The target is a bacterial HEPN domain-containing protein, and the sequence used here may be just one domain of it. The site lies mostly near its N-terminus, along short helices and connecting loops that present a run of hydrophobic side chains.

Target sequence: MKRRTSAARRFAEIENISIAGITERMGPLGLHMYAESFLLAARALPKPAVPFEPVRPYLVCHAIELALKAFLSLRGAAMLELADGPYGHNLESLLTKSIEGNLAEFVSLSESDSDAIRLATTYYRGKVFEYPAVGEALSAYPRMPPVEALFEVAASLVEALRNPCREAT

Starting minibinder, 67 residues: MSVQEQFPEVLGYTADSMRQLQVYLRQIRDALEAGDEERANAVADLAEDLIDEVRQHPLVRRFFLPN

A model of the two together, with the target as the first chain:
């Protein structure tokens, strides 16, 4: 017998490969599809009667995050890698990287659109929409943009990036 | 088929493939425990072919970045 390949070693190698790992990183199309889904879910929720309700703003901020990541994925794996690490819930950093990557090729955000993202970043990065953070919530609430402004930004991004993301794949 | 229809299809395909891979892994382990290295290698060939097939699947490539 001249075979030197260990079937036990092959078993260990195959066991370490994960089909879920093959599907671990979505590209532009998947990220855009998720962004649109979160936006649609946010739109389906009733407008609350109270001054603060965390679910609608959370879902729309997440849609914005995913849309900006979809754009960065269009610009290449290196741009997306920057977005996945320390830029998680940091919408302002994602916007800055997207502007540097020429987001304007597909969509021109107004100054007020950009300001809405920057104001929302404190709440979203601080996880105020996910967990009660009394001190941060109290200091941040007066500066939060109207949720409707965030919806307009999310809609602009999702609409403008739809065809580029579909054509990239 | 729309993007919205293709995504659950690719998720179902990957789930089915994961289940099949687990079947192959169990068969390789059983063959190794029985000392049947020829069978263990034959099933390992099938498992590796499955992994390659998933990586090359058009919908997998459409929705996910290459690894």
């Amino acid at each position: 017998m001249k075979r030197r390949t260990s079937a036990a070693r092959r078993f260990a190698e195959i066991e370490n490969i994960s089909i879920a790992g093959i599907t671990e990183r979505m590209g532009p199309l998947g990220l855009h599809m998720y962004a649109e889904s979160f936006l649609l879910a946010a739109r389906a929720l009733p407008k609350p009667a109270v001054p603060f309700e965390p679910v609608r703003p959370y879902l729309v901020c997440h849609a914005i995050e995913l849309a900006l990541k979809a754009f960065l994925s269009l610009r290449g794996a290196a741009m997306l890698e920057l977005a996945d690490g320390p830029y998680g819930h940091n919408l302002e950093s994602l916007l800055t990287k997207s502007i540097e990557g020429n987001l304007a090729e597909f969509v021109s955000l107004s100054e007020s659109d950009s300001d809405a993202i920057r104001l929302a970043t404190t709440y979203y990065r601080g996880k105020v929409f996910e967990y009660p953070a009394v001190g941060e919530a109290l200091s941040a609430y007066p500066r939060m943009p109207p949720v409707e402004a965030l919806f307009e930004v999310a809609a602009s991004l999702v609409e403008a990036l739809r065809n580029p993301c579909r054509e990239a794949t | 088929m729309s993007v919205q229809e293709q995504f659950p299809e690719v998720l179902g395909y990957t789930a089915d493939s994961m289940r099949q891979l687990q079947v192959y892994l169990r068969q390789i382990r059983d063959a190794l425990e029985a000392g049947d290295e020829e069978r263990a290698n034959a099933v390992a060939d099938l498992a590796e072919d499955l992994i390659d097939e998933v990586r090359q699947h058009p919908l997998v490539r459409r929705f996910f970045l290459p690894n």

In the starting model, the binder's first two helices lay across target A7, R10, F11, I14 and I19. Its N-terminal end, third helix and C-terminal loop met the stretch from target G21 to Y34. All structures and outcomes below were computed rather than measured, with each effect judged by comparing predicted interfaces. Each mutant was made from the current lead, the best design up to that point, and compared with it.

## Mutant 1: F64→T

F64→T: probably a worse binder, by prediction. In the starting design, F64 reached from the binder's C-terminal loop to rest against target T23 and M26. With threonine, the binder could not be placed reliably on the target. A small polar side chain presumably could not cover the surface that the ring had covered.

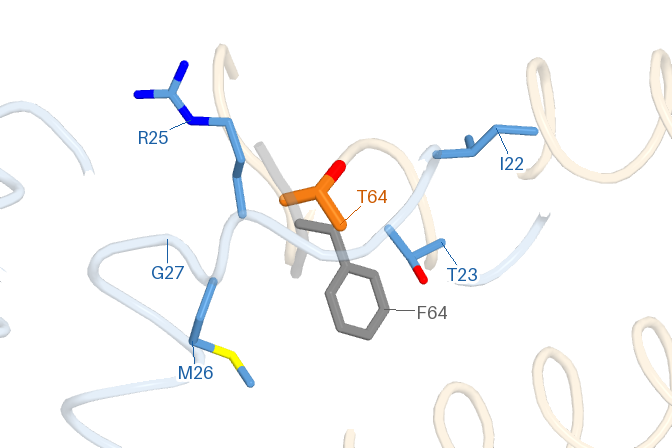
Binder F64→T, with the old side chain in gray, the new one in orange, and target residues including T23 and M26 in blue. Only one of the repeated predictions is pictured each time, with dashes for its possible hydrogen bonds; some don't hold up in repeat predictions, and the text doesn't count them.

## Mutant 2: L32→F

With L32→F, the binder was expected to bind less tightly. L32, on helix 1, sat against target A7, A8 and F11, and the mutant gave no dependable bound arrangement. Alanines let a partner come close to the helix backbone, so there may have been too little room for a rigid ring.

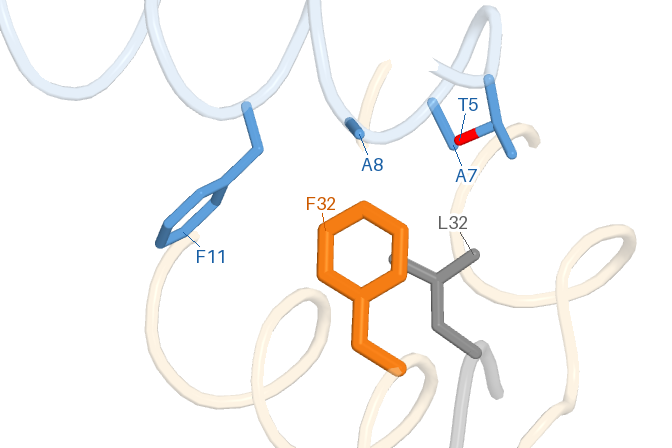
Binder L32→F beside target A7, A8 and F11.

## Mutant 3: R55→Q

The R55→Q change seemed to hurt predicted binding badly. R55, on helix 2, leaned on target I22 without forming a salt bridge to the target. Glutamine is shorter and uncharged, and it left the binder's placement uncertain. The modest packing of R55 does not by itself explain so large a drop.

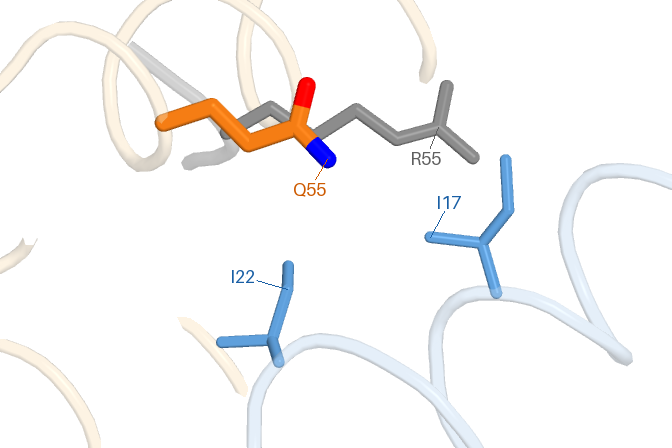
Binder R55→Q near target I17 and I22.

## Mutant 4: V60→L

V60→L: predicted to be a much worse binder. V60, on helix 3, only grazed target I22, and no trustworthy complex emerged with leucine. The longer side chain may have crowded the target or disturbed the binder's own packing, but the contacts do not settle this.

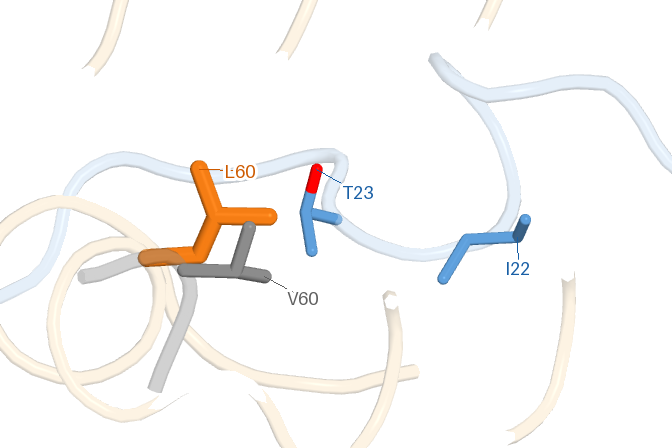
Binder V60→L with target I22 and T23.

## Mutant 5: F63→L

With F63→L, the binder was expected to bind far less tightly. F63, on helix 3, lay against target L29 and formed a backbone-to-backbone hydrogen bond with target G27. The mutant had no well-defined position on the target. Leucine offers the same backbone groups, which suggests that the size or flat shape of the ring mattered.

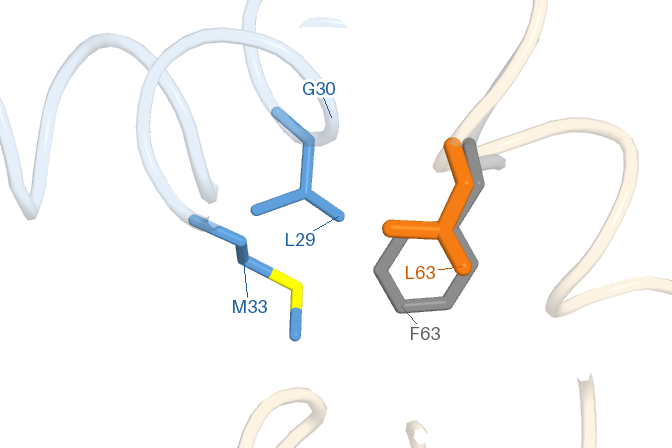
Binder F63→L next to target L29, G30 and M33.

## Mutant 6: E37→F

The E37→F change seemed to weaken modelled binding. E37, early in helix 2, touched target A7 at one end of the interface. The mutant's model was too uncertain to show new contacts. A bulky hydrophobic group may have been a poor trade for a charged one at this edge, near the target's arginine-rich N-terminus.

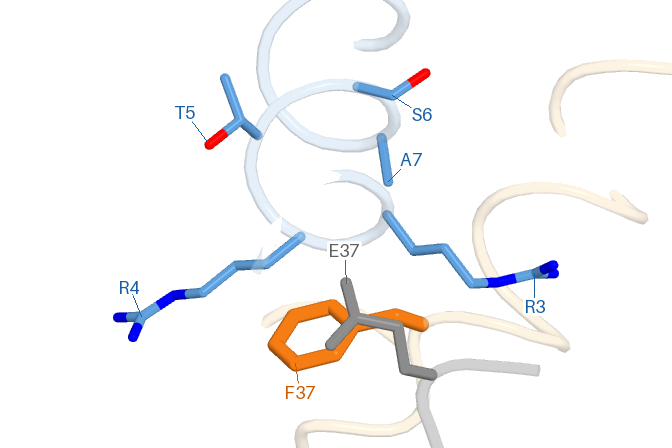
Binder E37→F alongside target R3 through A7.

## Mutant 7: F64→S

F64→S: probably a weaker binder, as computed. Serine removed the ring that had met target T23 and M26, and no convincing binding mode remained. As with threonine, lost nonpolar coverage was a plausible cause.

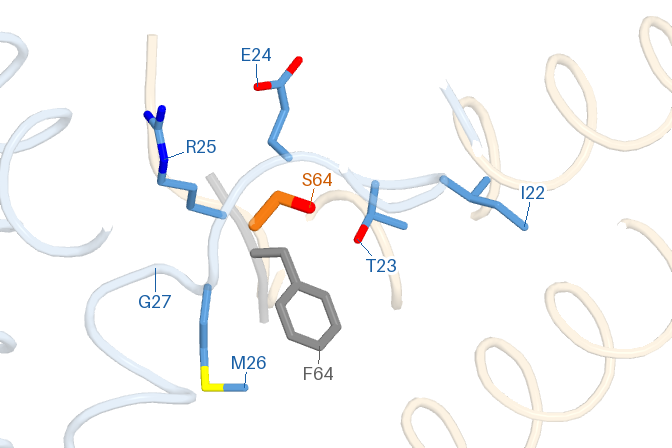
Binder F64→S with the target stretch from I22 to G27.

## Mutant 8: F64→L

With F64→L, binding was expected to be much weaker. Leucine kept the position hydrophobic, yet the model no longer placed it reliably against target T23 and M26. Hydrophobicity alone was apparently not enough. The contacts do not explain why leucine fared worse than serine or threonine.

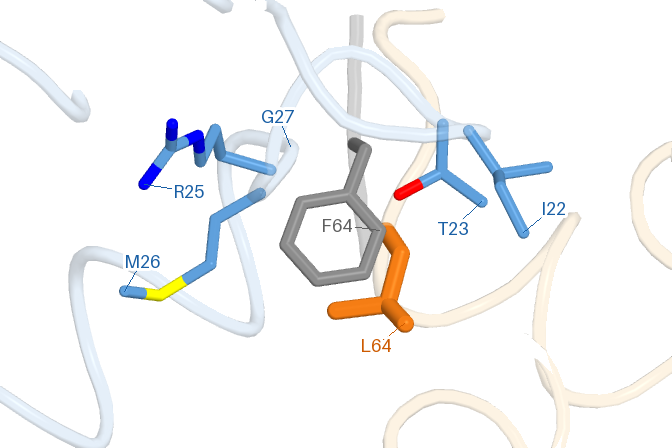
Binder F64→L near target I22, T23 and M26.

## Mutant 9: R55→M

The R55→M change seemed to do great harm to predicted binding. Methionine might have mimicked the nonpolar stem of arginine against target I22, but the complex became uncertain. Both replacements tried here removed the charged tip, so its charge or reach may have mattered in a way the target contacts did not reveal. The starting design remained the current lead.

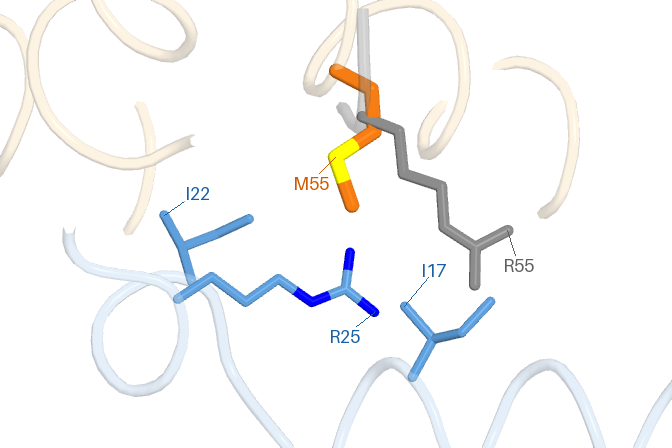
Binder R55→M among target I17, I22 and R25.

## Mutant 10: M18→E

M18→E: probably a better binder, according to the prediction. M18, on helix 1, had rested on target I19 and A20. Glutamate lay against target S18 and I19 and hydrogen-bonded to the backbone of I19 and A20, while binder S17 gained a contact with target I19.

Target I19 and A20 begin a short helix, where backbone NH groups typically lack partners within the helix. A carboxylate suits such a spot, and it likely capped the helix in a way methionine could not. This mutant became the current lead.

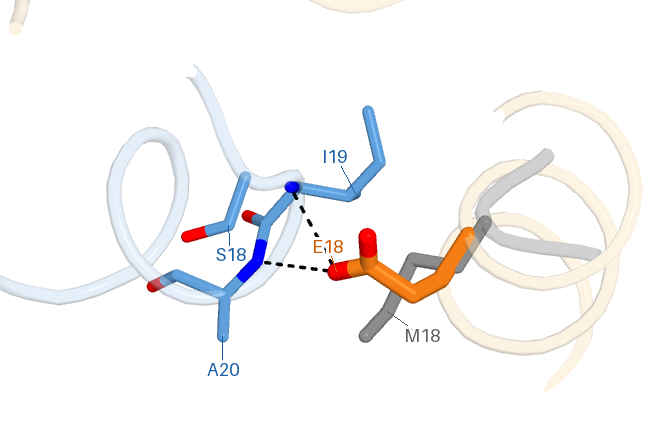
Binder M18→E beside target S18, I19 and A20.

## Mutant 11: F63→H

With F63→H, the binder was expected to hold on far less tightly than the current lead. The packing against target L29 and the backbone bond to target G27 gave way to an unreliable model. Histidine is flat and aromatic but smaller and more polar. Taken with the leucine result, this pointed to a need for a large nonpolar ring.

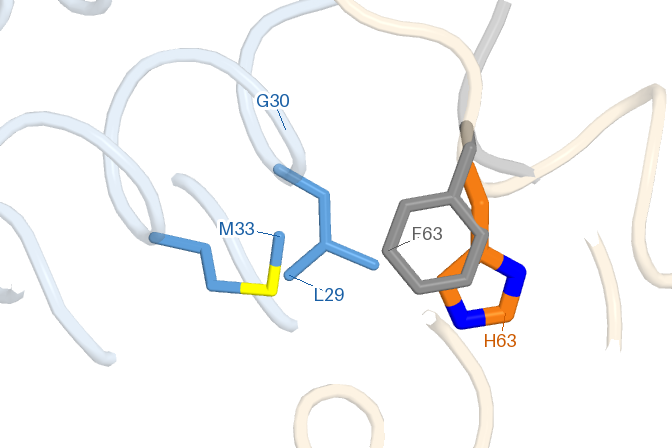
Binder F63→H, overlaid on the earlier design's pose, with target L29, G30 and M33.

## Mutant 12: F64→M

The F64→M change seemed to hurt computed binding severely. Methionine is long and nonpolar, but it yielded no secure placement against target T23 and M26. Its flexible chain may have been a poor substitute for the broad, rigid face of phenylalanine.

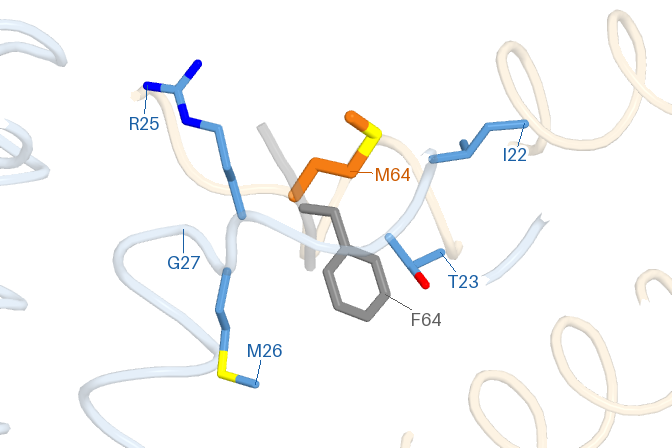
Binder F64→M, superimposed on the earlier design's pose, near target I22, T23 and M26.

## Mutant 13: V10→Y

V10→Y: a much poorer binder, by prediction. V10, on helix 1, had no consistent contact with the target, and with tyrosine the binder's position became unclear. Interface contacts do not account for this. One possibility is that the far larger side chain upset the binder's own fold.

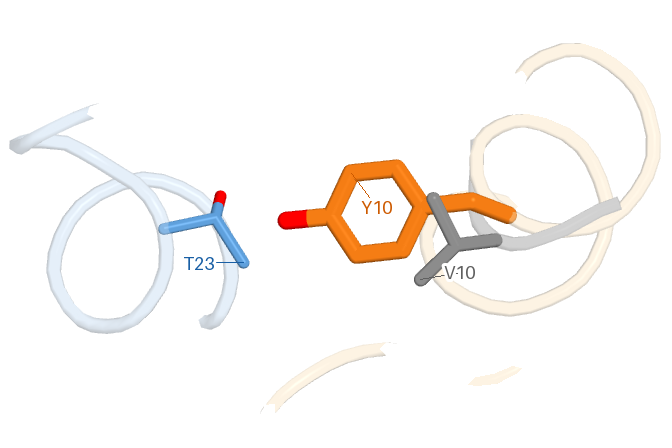
Binder V10→Y, placed on the earlier design's pose, with target T23.

## Mutant 14: F64→V

With F64→V, the binder was expected to bind much more loosely. No credible complex was found once valine replaced the ring on target T23 and M26. Valine is short and branches close to the backbone, so it probably could not span the same surface.

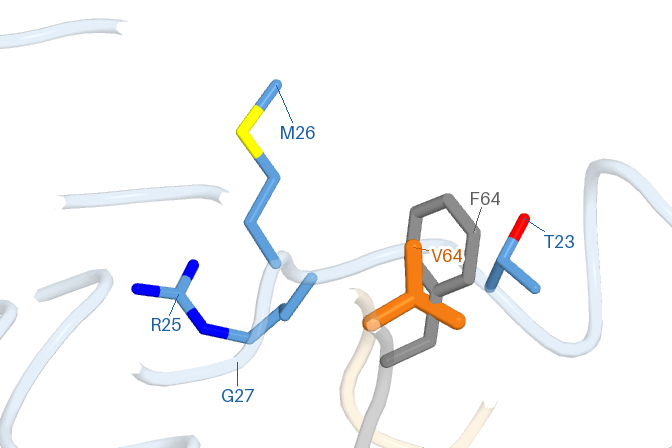
Binder F64→V beside target T23, R25, M26 and G27.

## Mutant 15: F64→L

The F64→L change, now made in the lead carrying E18, again seemed to hurt predicted binding greatly. As before, removing the ring from target T23 and M26 left the binding mode in doubt. The hydrogen bonds gained at binder position 18 evidently did not compensate.

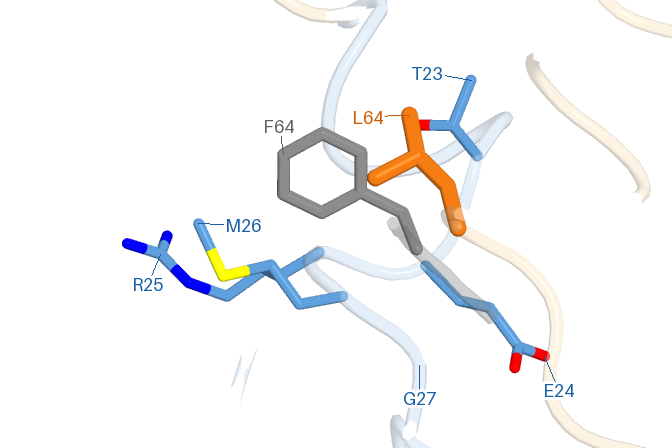
Binder F64→L with target T23 through G27.

## Mutant 16: T14→I

T14→I: probably a better binder, as modelled. In the current lead, binder T14 on helix 1 touched target I19. Isoleucine kept that contact and also reached target T23. Binder L50 and I51 closed onto target I19, and binder E18 added packing against target A20. In exchange, binder V54 and R55 lost touch with target I22, and binder N67 lost its hydrogen bond to the backbone of target G21.

Isoleucine retains the branched shape of threonine while replacing its hydroxyl with a larger nonpolar group. That likely helped complete a hydrophobic cluster around target I19. The change was carried forward, making M18→E + T14→I the current lead.

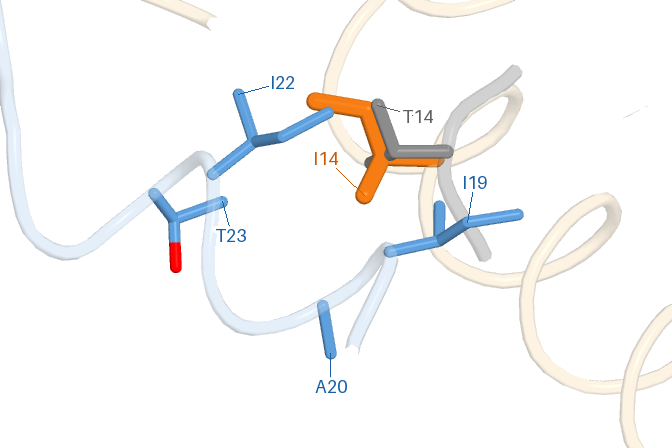
Binder T14→I among target I19, A20, I22 and T23.

## Mutant 17: L65→P

With L65→P, the binder was expected to bind more tightly. L65, in the C-terminal loop, had touched target G27 and shared a backbone hydrogen bond with target R25. Proline kept the G27 contact but gave up the bond, and nearby binder F63 gained a contact with target G30. The salt bridge from binder R29 to target E15 was also lost, as was the contact of binder P66 with target I22.

These contacts alone do not explain the gain. Proline restricts the backbone, and it may have held the loop in a shape that presented F63 and F64 well. The current lead became M18→E + T14→I + L65→P.

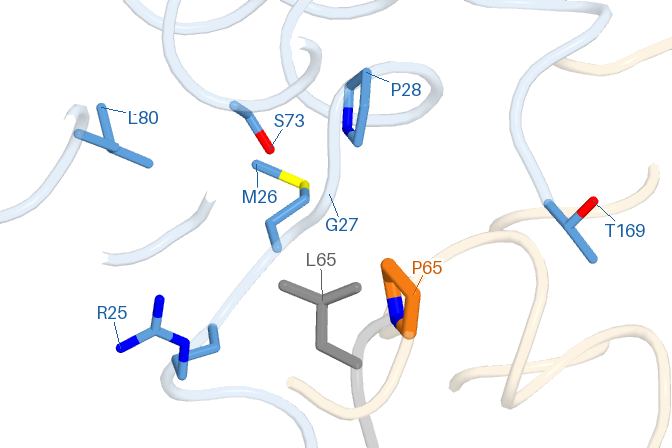
Binder L65→P near target R25, M26, G27 and P28.

## Mutant 18: F64→M

The F64→M change, retried in this lead, seemed to hurt predicted binding. F64 had by now been touching target I22 as well as T23 and M26. This time the mutant could be placed on the target, with methionine keeping T23 and M26 but missing I22. Binder V60 also slipped off target I22, and binder I51 off target I19. The ring therefore appeared to support packing beyond its own contacts, and F64 was kept.

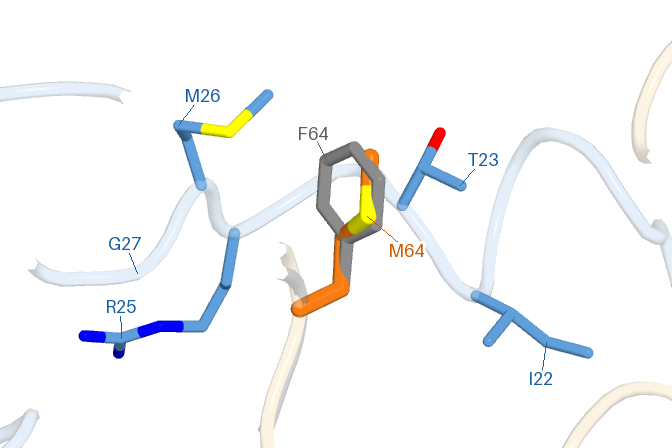
Binder F64→M alongside target I22, T23 and M26.

## Mutant 19: E18→S

E18→S: predicted to be a worse binder. Serine still touched target I19, but it lost the packing against target A20 and the hydrogen bonds to the backbone of both residues. Binder S17, L50 and I51 also lost contact with target I19. Serine can form hydrogen bonds but was probably too short, whereas the original methionine had the length without a strong acceptor. E18 was kept.

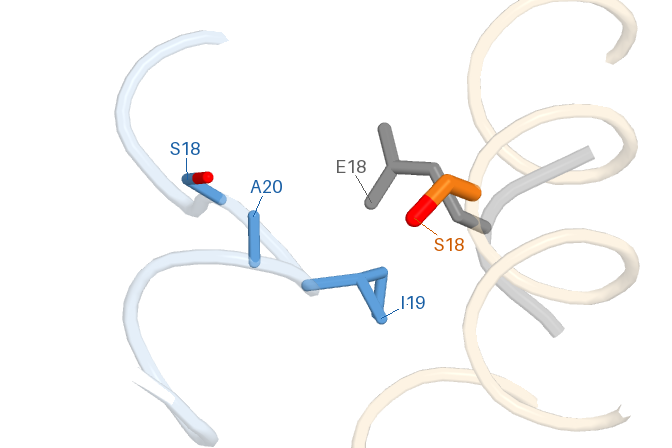
Binder E18→S with target S18, I19 and A20.

## The resulting design

The best design overall was mutant 17, carrying T14→I + M18→E + L65→P. It was predicted to bind far better than the starting design, and its interface was modelled with confidence.

Final sequence: MSVQEQFPEVLGYIADSERQLQVYLRQIRDALEAGDEERANAVADLAEDLIDEVRQHPLVRRFFPPN

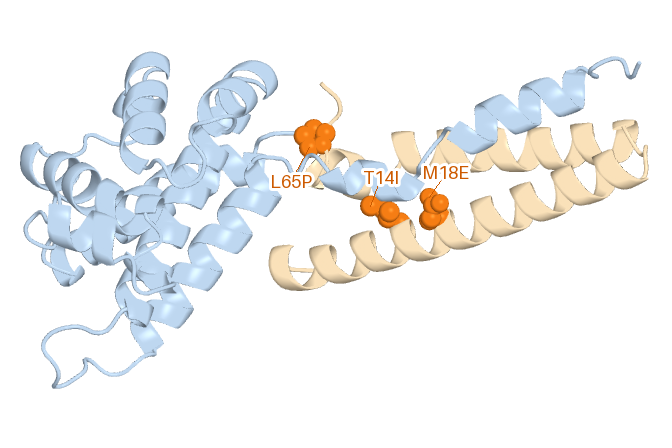
The whole final complex, with the target in pale blue, the binder in pale orange, and the side chains changed from the start as orange spheres.

## What this target wants from a binder

The predictions favored a hydrophobic enclosure around target I19, built from binder I14, L21, L50, I51 and V54. Beside it, they favored a side chain at binder position 18 that could reach the backbone of target I19 and A20 and accept hydrogen bonds. Glutamate did better there than methionine or serine.

Along target I22 to G30, they favored large nonpolar rings at binder positions 63 and 64, where every replacement of phenylalanine fared worse. Proline was preferred to leucine at binder position 65, even at the cost of a backbone hydrogen bond.

Elsewhere in the final model, binder L25, I28 and L32 covered target F11, and binder V3 and F7 met the patch around target M33. Binder N41, D45 and E48 gave target R10 polar and acidic partners. Of these positions only L32 was varied, so the roles of the others rest on modelled contacts alone.

The predictions argued against the bulkier side chains tried at binder V10, L32, E37 and V60, and against swapping R55 for glutamine or methionine in the starting design. Several of these residues had little or no contact with the target, so light contact was no sign that a position could be changed freely.